# Mutating an antibody Fv against gamma-glutamylcyclotransferase

The target is gamma-glutamylcyclotransferase from Alteromonadales: MSSQPEHLFVYGTLRAGYPNQHILDSIGGNRQSASLCGDLIESGWGAALGCPGLVLNPEGTVIQGEVFSSLNLHKHWDELDAFEGNEYQRVAAEVALHNGKVQLAWVYVVKLTK

The starting Fv, numbered sequentially along each chain: VH: QVQLQESGPGLVKPSETLSLTCTVSGFSVKGASLHWVRQAPGKGLEWLGVILHDGHTSYNTPFTSRLTISVDTSKNQFSLKLSSVTAADTAVYYCARSSEGGLVHWGQGTLVTVSS VL: EIVLTQSPDFQSVTPKEKVTITCRASQSVDIFLHWYQQKPDQSPKLLIKHASTLQSGIPSRFSGSGSGTDFTLTINSLEAEDAATYYCQQADDTPWTFGQGTKLEIK

Structure prediction before any mutation:
Amino acid sequence: MSSQPEHLFVYGTLRAGYPNQHILDSIGGNRQSASLCGDLIESGWGAALGCPGLVLNPEGTVIQGEVFSSLNLHKHWDELDAFEGNEYQRVAAEVALHNGKVQLAWVYVVKLTK
Amino acid sequence: QVQLQESGPGLVKPSETLSLTCTVSGFSVKGASLHWVRQAPGKGLEWLGVILHDGHTSYNTPFTSRLTISVDTSKNQFSLKLSSVTAADTAVYYCARSSEGGLVHWGQGTLVTVSS
Amino acid sequence: EIVLTQSPDFQSVTPKEKVTITCRASQSVDIFLHWYQQKPDQSPKLLIKHASTLQSGIPSRFSGSGSGTDFTLTINSLEAEDAATYYCQQADDTPWTFGQGTKLEIK
Repeated sequence: MSSQPEHLFVYGTLRAGYPNQHILDSIGGNRQSASLCGDLIESGWGAALGCPGLVLNPEGTVIQGEVFSSLNLHKHWDELDAFEGNEYQRVAAEVALHNGKVQLAWVYVVKLTK
Repeated sequence: QVQLQESGPGLVKPSETLSLTCTVSGFSVKGASLHWVRQAPGKGLEWLGVILHDGHTSYNTPFTSRLTISVDTSKNQFSLKLSSVTAADTAVYYCARSSEGGLVHWGQGTLVTVSS
Repeated sequence: EIVLTQSPDFQSVTPKEKVTITCRASQSVDIFLHWYQQKPDQSPKLLIKHASTLQSGIPSRFSGSGSGTDFTLTINSLEAEDAATYYCQQADDTPWTFGQGTKLEIK
């Protein structure tokens, strides 16, 4: 099926050491430290867990996170979309990997209200 | 209101360095994804590379040894240097900004001719 | 490197006709395939992002479809101002690459 890994930037509960780490661990893949620019806002279901939602914004702050890379993501996008729910949408962003490379990765951002 | 504008010499001698600056208004180069793309006369578009907010770069393979993209946040500019040019580097050079992998804003382009 | 092959290279078309341009990728690019229009002596303009998302200010006669390796740009009722060269571009993997272009002329 797919011969290329896909990439997900995670900044909240899916990160290693966070409450939902197990979801990505069960998919199987690799994690690398990464960053992008945006605003963390007190919106989205993760806010109650201390994991605010993201809005991409080049004039925002540097948001630390990690890129999860996996050959298995294509099998699990529907599951991940359902896990994040209607408050989030999955968009692509250019992220900076700490190893000096630029990576296009999917990221779940909160939908803007109203 | 978003504008990108390329500037620099239109004529460069072979073996020298092509140097261009993109001046940006309407958004900050800090935190933006910034690209250079070129187009040889009568040919298609060729992606050269990108620089992100923290200086990370990715260059097209033929250019990894010759190309440098850098940003100057104080002037809201970013630049291209391409060393050791030949006639094959004659092209219109565009600066551009991407969002979600698409090149959403482009400069008007500047022709650079490599000739002795 | 991901190679994008457009078809046709050139097409002479009559106004009001439906025009279809294809882009085939040498490997899956998911939906990270974009379409640009470039008129003579102008910069490219982004028409469609992520295979099918029409950009603000682009006429609704333009549409895109596809995922994986096969993508299509459609102009449902061609207008004279649509005479231009069209490019697909993938952003799934660096280096980002463009198709070779499809030139449309008005007959």

All structures and binding effects here are inferred by computation, not observed in experiments.

## Round 1: VL A91G

Q: VL A91 only grazes target L104. What does removing its methyl group do?

A: Computed binding goes down, so the starting design remains the current lead. The variant cannot be placed reliably on the target, and so slight a contact does not explain why.

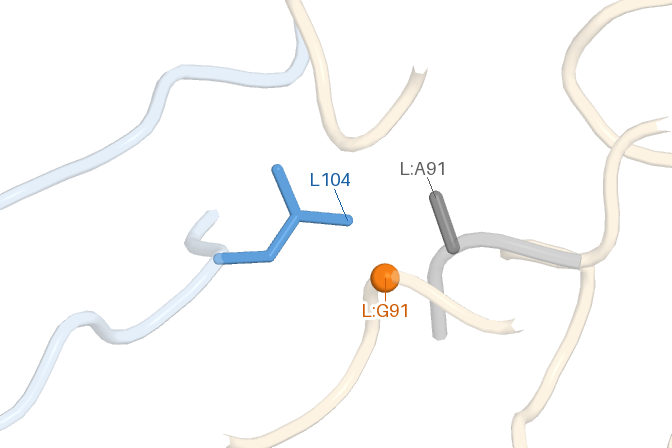
VL A91G near target L104, with the old side chain gray, the new one orange and the target blue. Dashes in these pictures mark polar contacts in a single prediction; the text follows the consensus of the predictions, so the two can differ.

## Round 2: VH H56F and S99D

Q: VH H56 rests against target G100, and VH S99 brushes target E94. How do phenylalanine and aspartate compare?

A: Predicted binding is far stronger, and both mutations are kept. VH F56 covers target A96, G100, K101 and V102, while VH D99 stays marginal. Elsewhere, VH H53 reaches target V62, and backbone hydrogen bonds link VH E100 to target E94 and VL D92 to target L104, though VL Q27 loses its bond to target Q4. The nonpolar ring probably suits the alanine and valine beneath it, but neither mutation is tested alone.

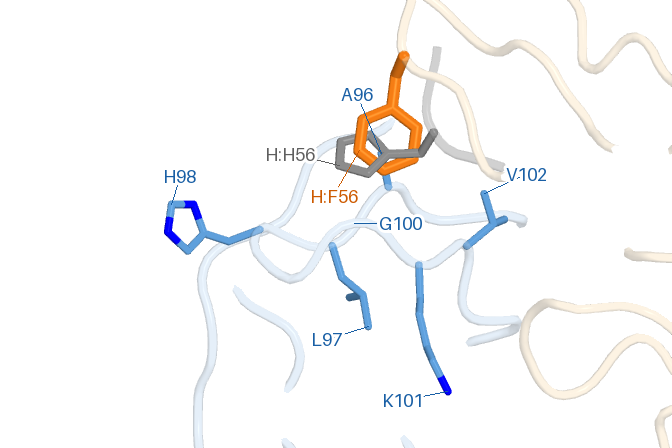
VH H56F with target A96, G100, K101 and V102.

## Round 3: VL D30N and F32Y

Q: VL D30 sits near the similarly charged target E6, and VL F32 lies against target A92, L104 and W106. What follows from removing the charge and adding a ring hydroxyl?

A: The pair is predicted to be harmful and is dropped. VL N30 meets target Q4, but VL Y32 keeps only target L104, and several other contacts vanish, including VL I31 with target W106. The hydroxyl may fit this hydrophobic patch poorly, outweighing any relief from repulsion.

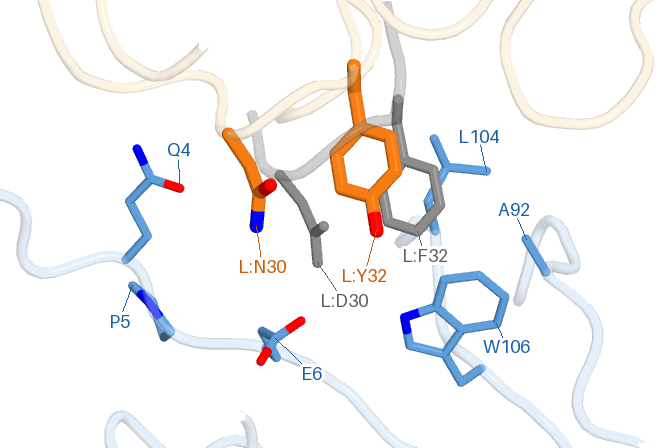
VL D30N and F32Y with target Q4, E6, A92, L104 and W106.

## Round 4: VH S28N and A32F

Q: VH S28 contacts target E59, and VH A32 just reaches target P58. What happens when both grow?

A: Computed binding goes down sharply, and the current lead stands. No dependable binding arrangement emerges. Phenylalanine may be too bulky beside this target loop, although no contacts confirm that.

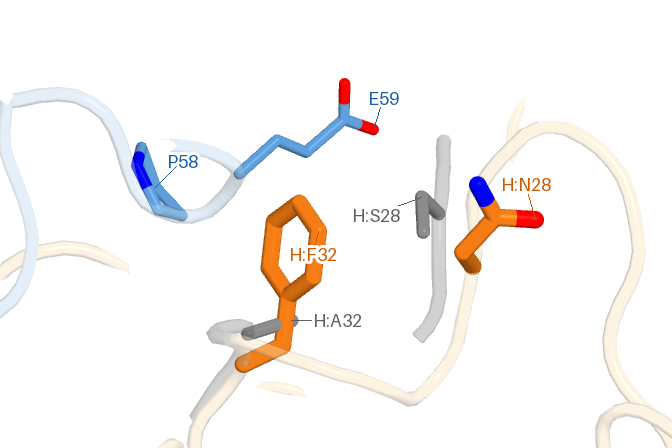
VH S28N and A32F beside target P58 and E59.

## Round 5: VH D54G and E100Q

Q: VH D54 skims target V62, and VH E100 has a backbone hydrogen bond to target E94. What does removing both acids do?

A: Computed binding goes up, and both mutations join the current lead. VH G54 makes no lasting contact. VH Q100 keeps the backbone bond and adds a hydrogen bond to the backbone of target A92. Its amide can donate a bond where glutamate cannot, a plausible benefit, though either mutation could contribute.

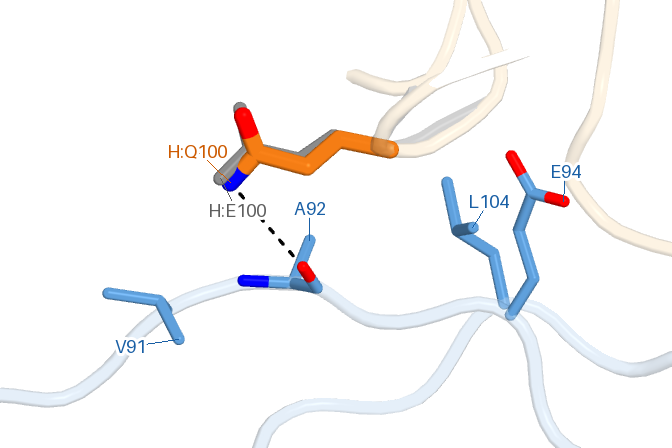
VH E100Q with target A92 and E94.

## Round 6: VH H53F and VL A91G

Q: VH H53 hydrogen-bonds to target S35 and touches target L36, C37 and V62, while VL A91 grazes target L104. How do phenylalanine and glycine fare?

A: Predicted binding is about the same, so neither is kept. VH F53 touches the same residues plus target A96, perhaps trading the hydrogen bond for packing. VL G91 still grazes target L104, and VL D93 leaves target Q103. The glycine's earlier penalty may depend on context.

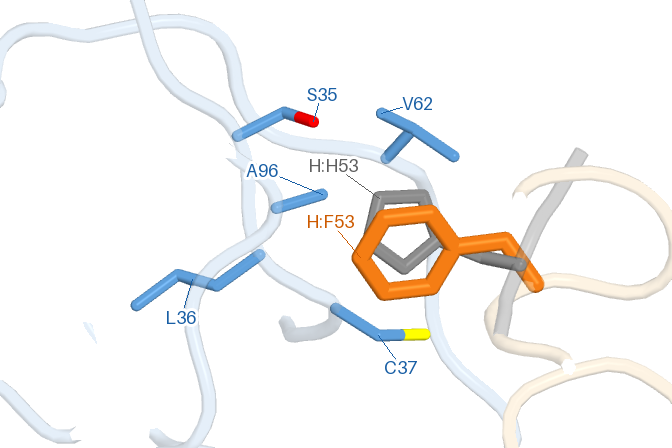
VH H53F with target S35, L36, C37, V62 and A96.

## Round 7: VH S98T and VL Q27T

Q: VH S98 hydrogen-bonds to target E94, and VL Q27 leans on target Q4. What if both become threonine?

A: Predicted binding is much weaker, and both are discarded. Each threonine preserves the old contact, but VH Q100 loses its backbone bond to target E94, and VL D93 parts from target Q103. A branched residue at VH 98 may distort its loop.

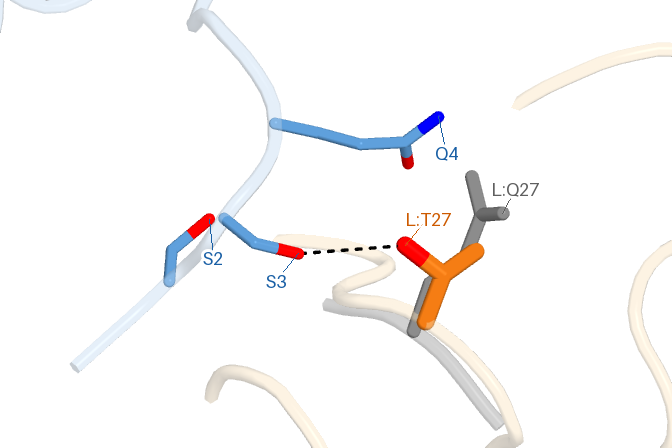
VL Q27T near target S2, S3 and Q4.

## Round 8: VL Q27H

Q: VL Q27 touches target Q4. What does histidine do here?

A: It is predicted to be harmless but brings no clear gain, so glutamine stays. The ring also touches target Q4, suggesting an undemanding contact.

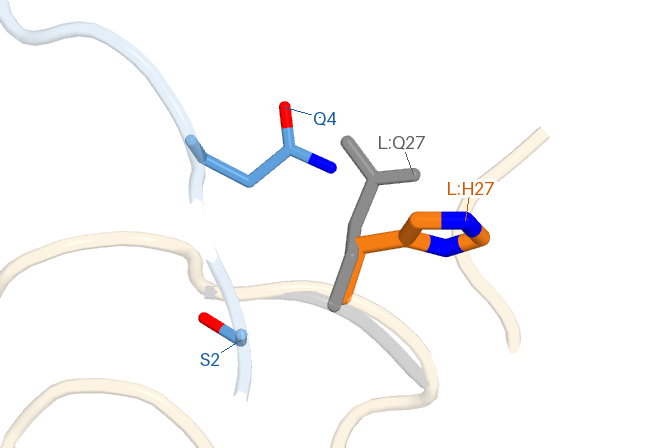
VL Q27H near target S2 and Q4.

## Round 9: VH S98K and VL A91L

Q: VH S98 bonds to target E94, and VL A91 lightly contacts target L104. How do lysine and leucine compare?

A: Computed binding goes down steeply, and neither is retained. The complex has no trustworthy modelled arrangement. Lysine could in principle pair with glutamate, but one or both larger side chains probably lack room.

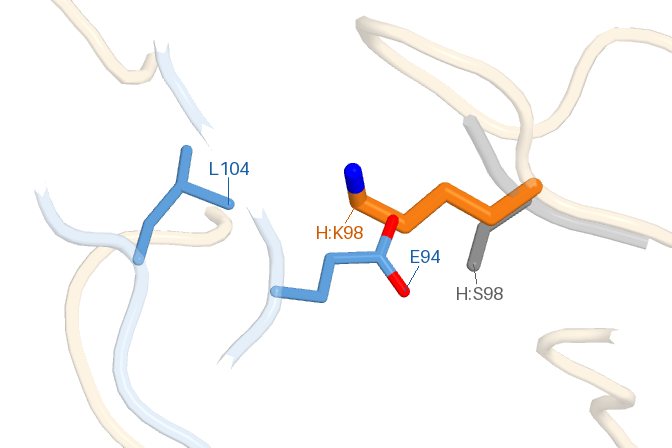
VH S98K, overlaid on the earlier design's pose, with target E94 and L104.

## Round 10: VL Q27S and D30Q

Q: VL Q27 contacts target Q4, while VL D30 hydrogen-bonds to target W106 near the acidic target E6. What do serine and glutamine change?

A: Computed binding holds roughly level, and the current lead is unchanged. VL S27 has no consistent partner, and VL Q30 rests on target E6 without the hydrogen bond. Reduced repulsion may offset the lost contacts.

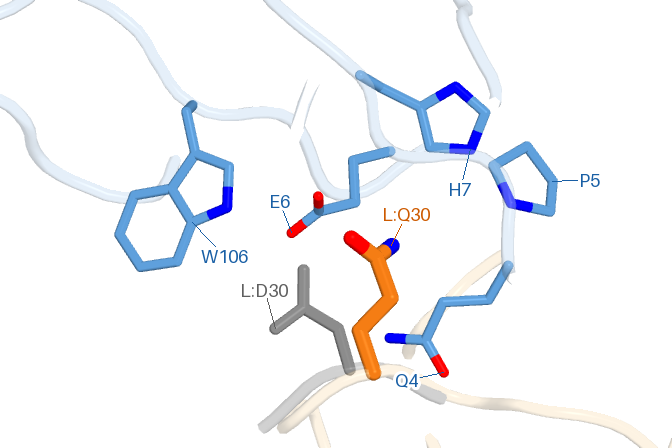
VL D30Q with target Q4, E6 and W106.

## Round 11: VL D93E

Q: VL D93 forms a salt bridge with target K101 and touches target Q103. What does a longer acid do?

A: This mutation is predicted to be helpful and is carried forward. VL E93 keeps the salt bridge and gives up the other contact. The extra methylene may let the charges meet more comfortably.

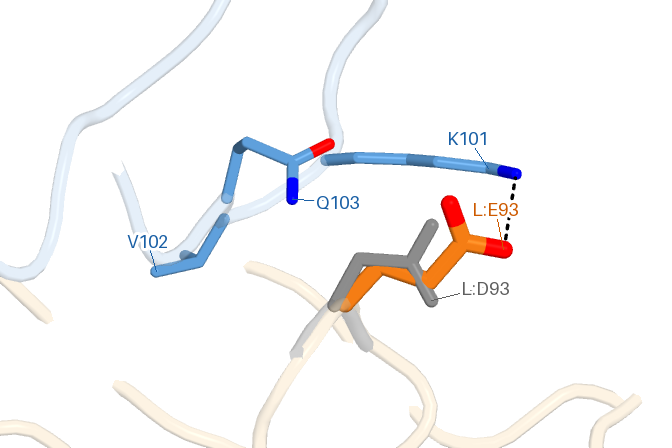
VL D93E with target K101, V102 and Q103.

## Round 12: VH H53D

Q: VH H53 bonds to target S35 and lies across target L36, C37 and V62. How does aspartate fare?

A: Predicted binding is far weaker, so histidine stays. VH D53 touches only target C37. A short, charged group probably cannot replace a ring on this largely nonpolar surface.

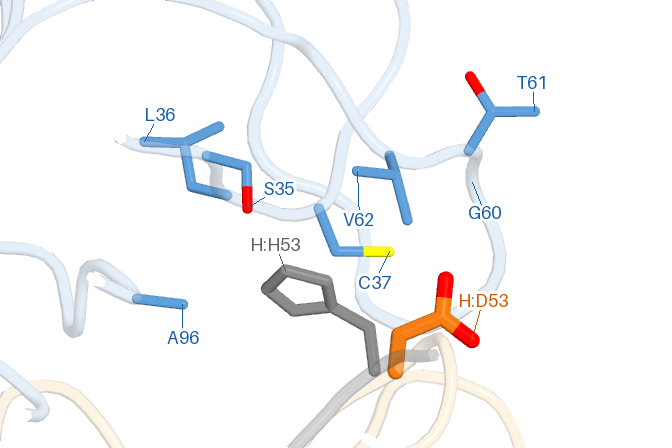
VH H53D with target S35, L36, C37 and V62.

## Round 13: VH H53F and VL E93I

Q: VH H53 engages target S35, L36, C37 and V62, and VL E93 pairs with target K101. What if both turn hydrophobic?

A: Predicted binding hardly moves, and neither is adopted. VH F53 again loses the hydrogen bond and reaches target A96, while VL I93 lies against target K101. Added packing may compensate for the missing polar interactions.

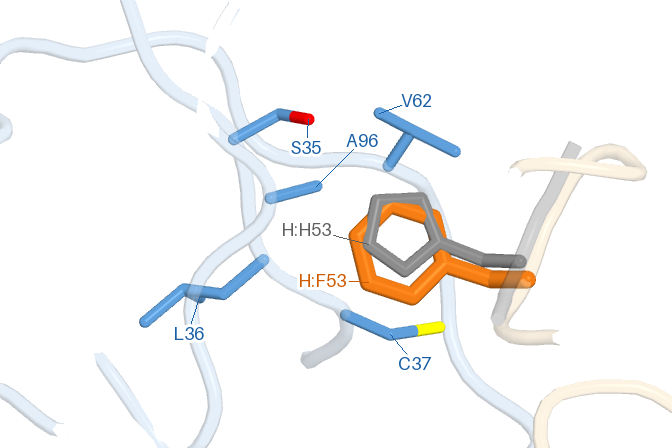
VH H53F among target S35, L36, C37, V62 and A96.

## Round 14: VH S28G and G101A

Q: VH S28 touches target E59, and VH G101 makes a backbone hydrogen bond to target E94. What comes of shrinking one and enlarging the other?

A: The pair is predicted to be very harmful and is rejected. Yet VH G28 gains a backbone bond to target E59, VH A101 keeps its bond while contacting target E94 and L104, and VH H53 adds packing against target S35. These contacts do not explain the loss; altered loop flexibility or strain might.

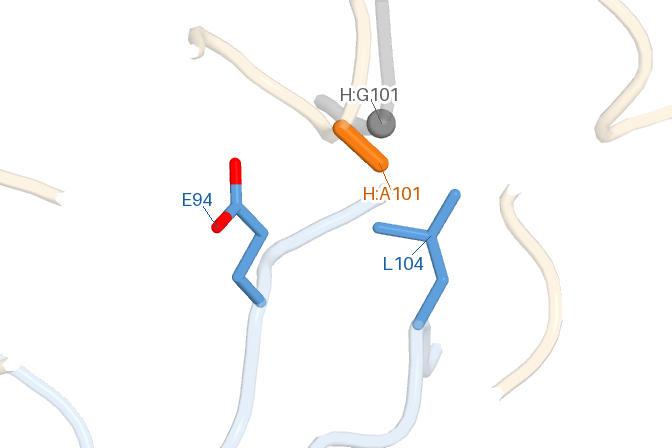
VH G101A with target E94 and L104.

## Round 15: VH Q100R

Q: VH Q100 bonds to the backbone of target A92 and, through its own backbone, to target E94. What does arginine do?

A: Computed binding is essentially unchanged, and glutamine remains. VH R100 keeps only the bond to target E94 and forms no salt bridge. General charge attraction may balance the lost bond.

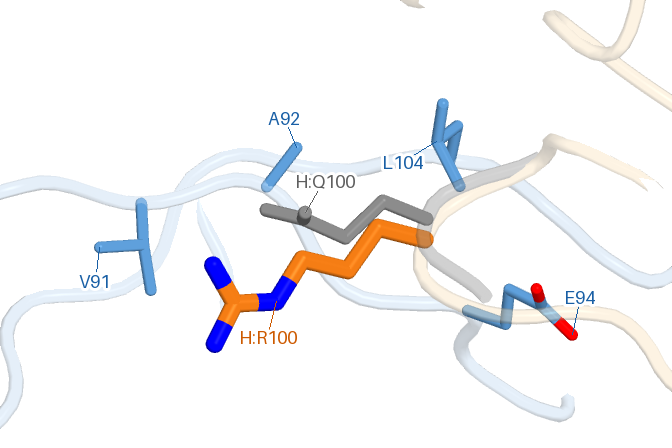
VH Q100R with target A92 and E94.

## Round 16: VH H53F and F56H

Q: VH H53 contacts target S35, L36, C37 and V62, and VH F56 covers target A96, G100, K101 and V102. What if the rings trade places?

A: Predicted binding is weaker, and the current lead holds. VH F53 sits as in earlier rounds, but VH H56 retains only target A96, which VH L52 no longer touches. Since VH H53F appears in neutral pairs, losing VH F56 is the likelier cause.

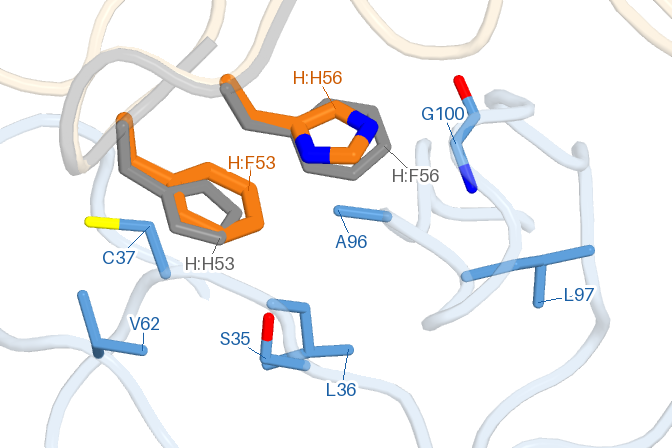
VH H53F and F56H with target S35, C37, V62, A96 and G100.

## The resulting design

The best design carries VH D54G, H56F, S99D and E100Q with VL D93E, and its predicted binding is far stronger than the starting design's.

Its sequence is: VH: QVQLQESGPGLVKPSETLSLTCTVSGFSVKGASLHWVRQAPGKGLEWLGVILHGGFTSYNTPFTSRLTISVDTSKNQFSLKLSSVTAADTAVYYCARSDQGGLVHWGQGTLVTVSS VL: EIVLTQSPDFQSVTPKEKVTITCRASQSVDIFLHWYQQKPDQSPKLLIKHASTLQSGIPSRFSGSGSGTDFTLTINSLEAEDAATYYCQQADETPWTFGQGTKLEIK

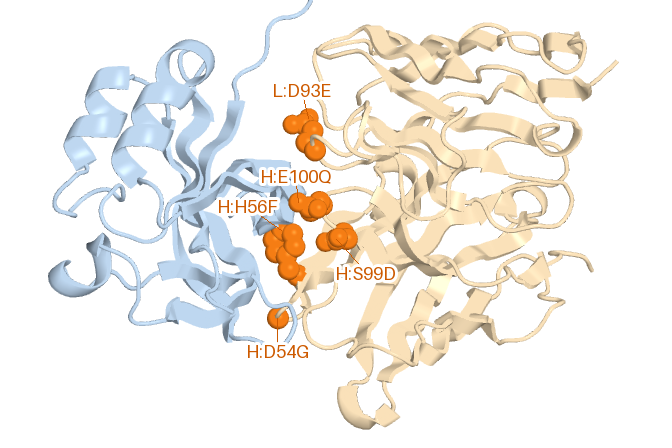
The whole final complex, with the target pale blue, the binder pale orange and the changed side chains as orange spheres.

## What this target wants

The predictions favor a binder that surrounds target E94 with hydrogen bonds, from VH S33 and S98 and the backbones of VH Q100 and G101. VL D92 and T94 add backbone bonds to target L104 and V102.

They also favor rings on the nonpolar patches: VH F56 over target A96 and V102, histidine or phenylalanine at VH 53 over target L36 and C37, and VL F32 against target L104 and W106. Glutamate is preferred to aspartate at VL 93, facing target K101, while glutamine and arginine serve similarly at VH 100.

The predictions argue against aspartate at VH 53. They also caution against tyrosine at VL 32 and extra bulk at VH 32, 98 and 101 or VL 91, although that evidence comes only from paired mutations.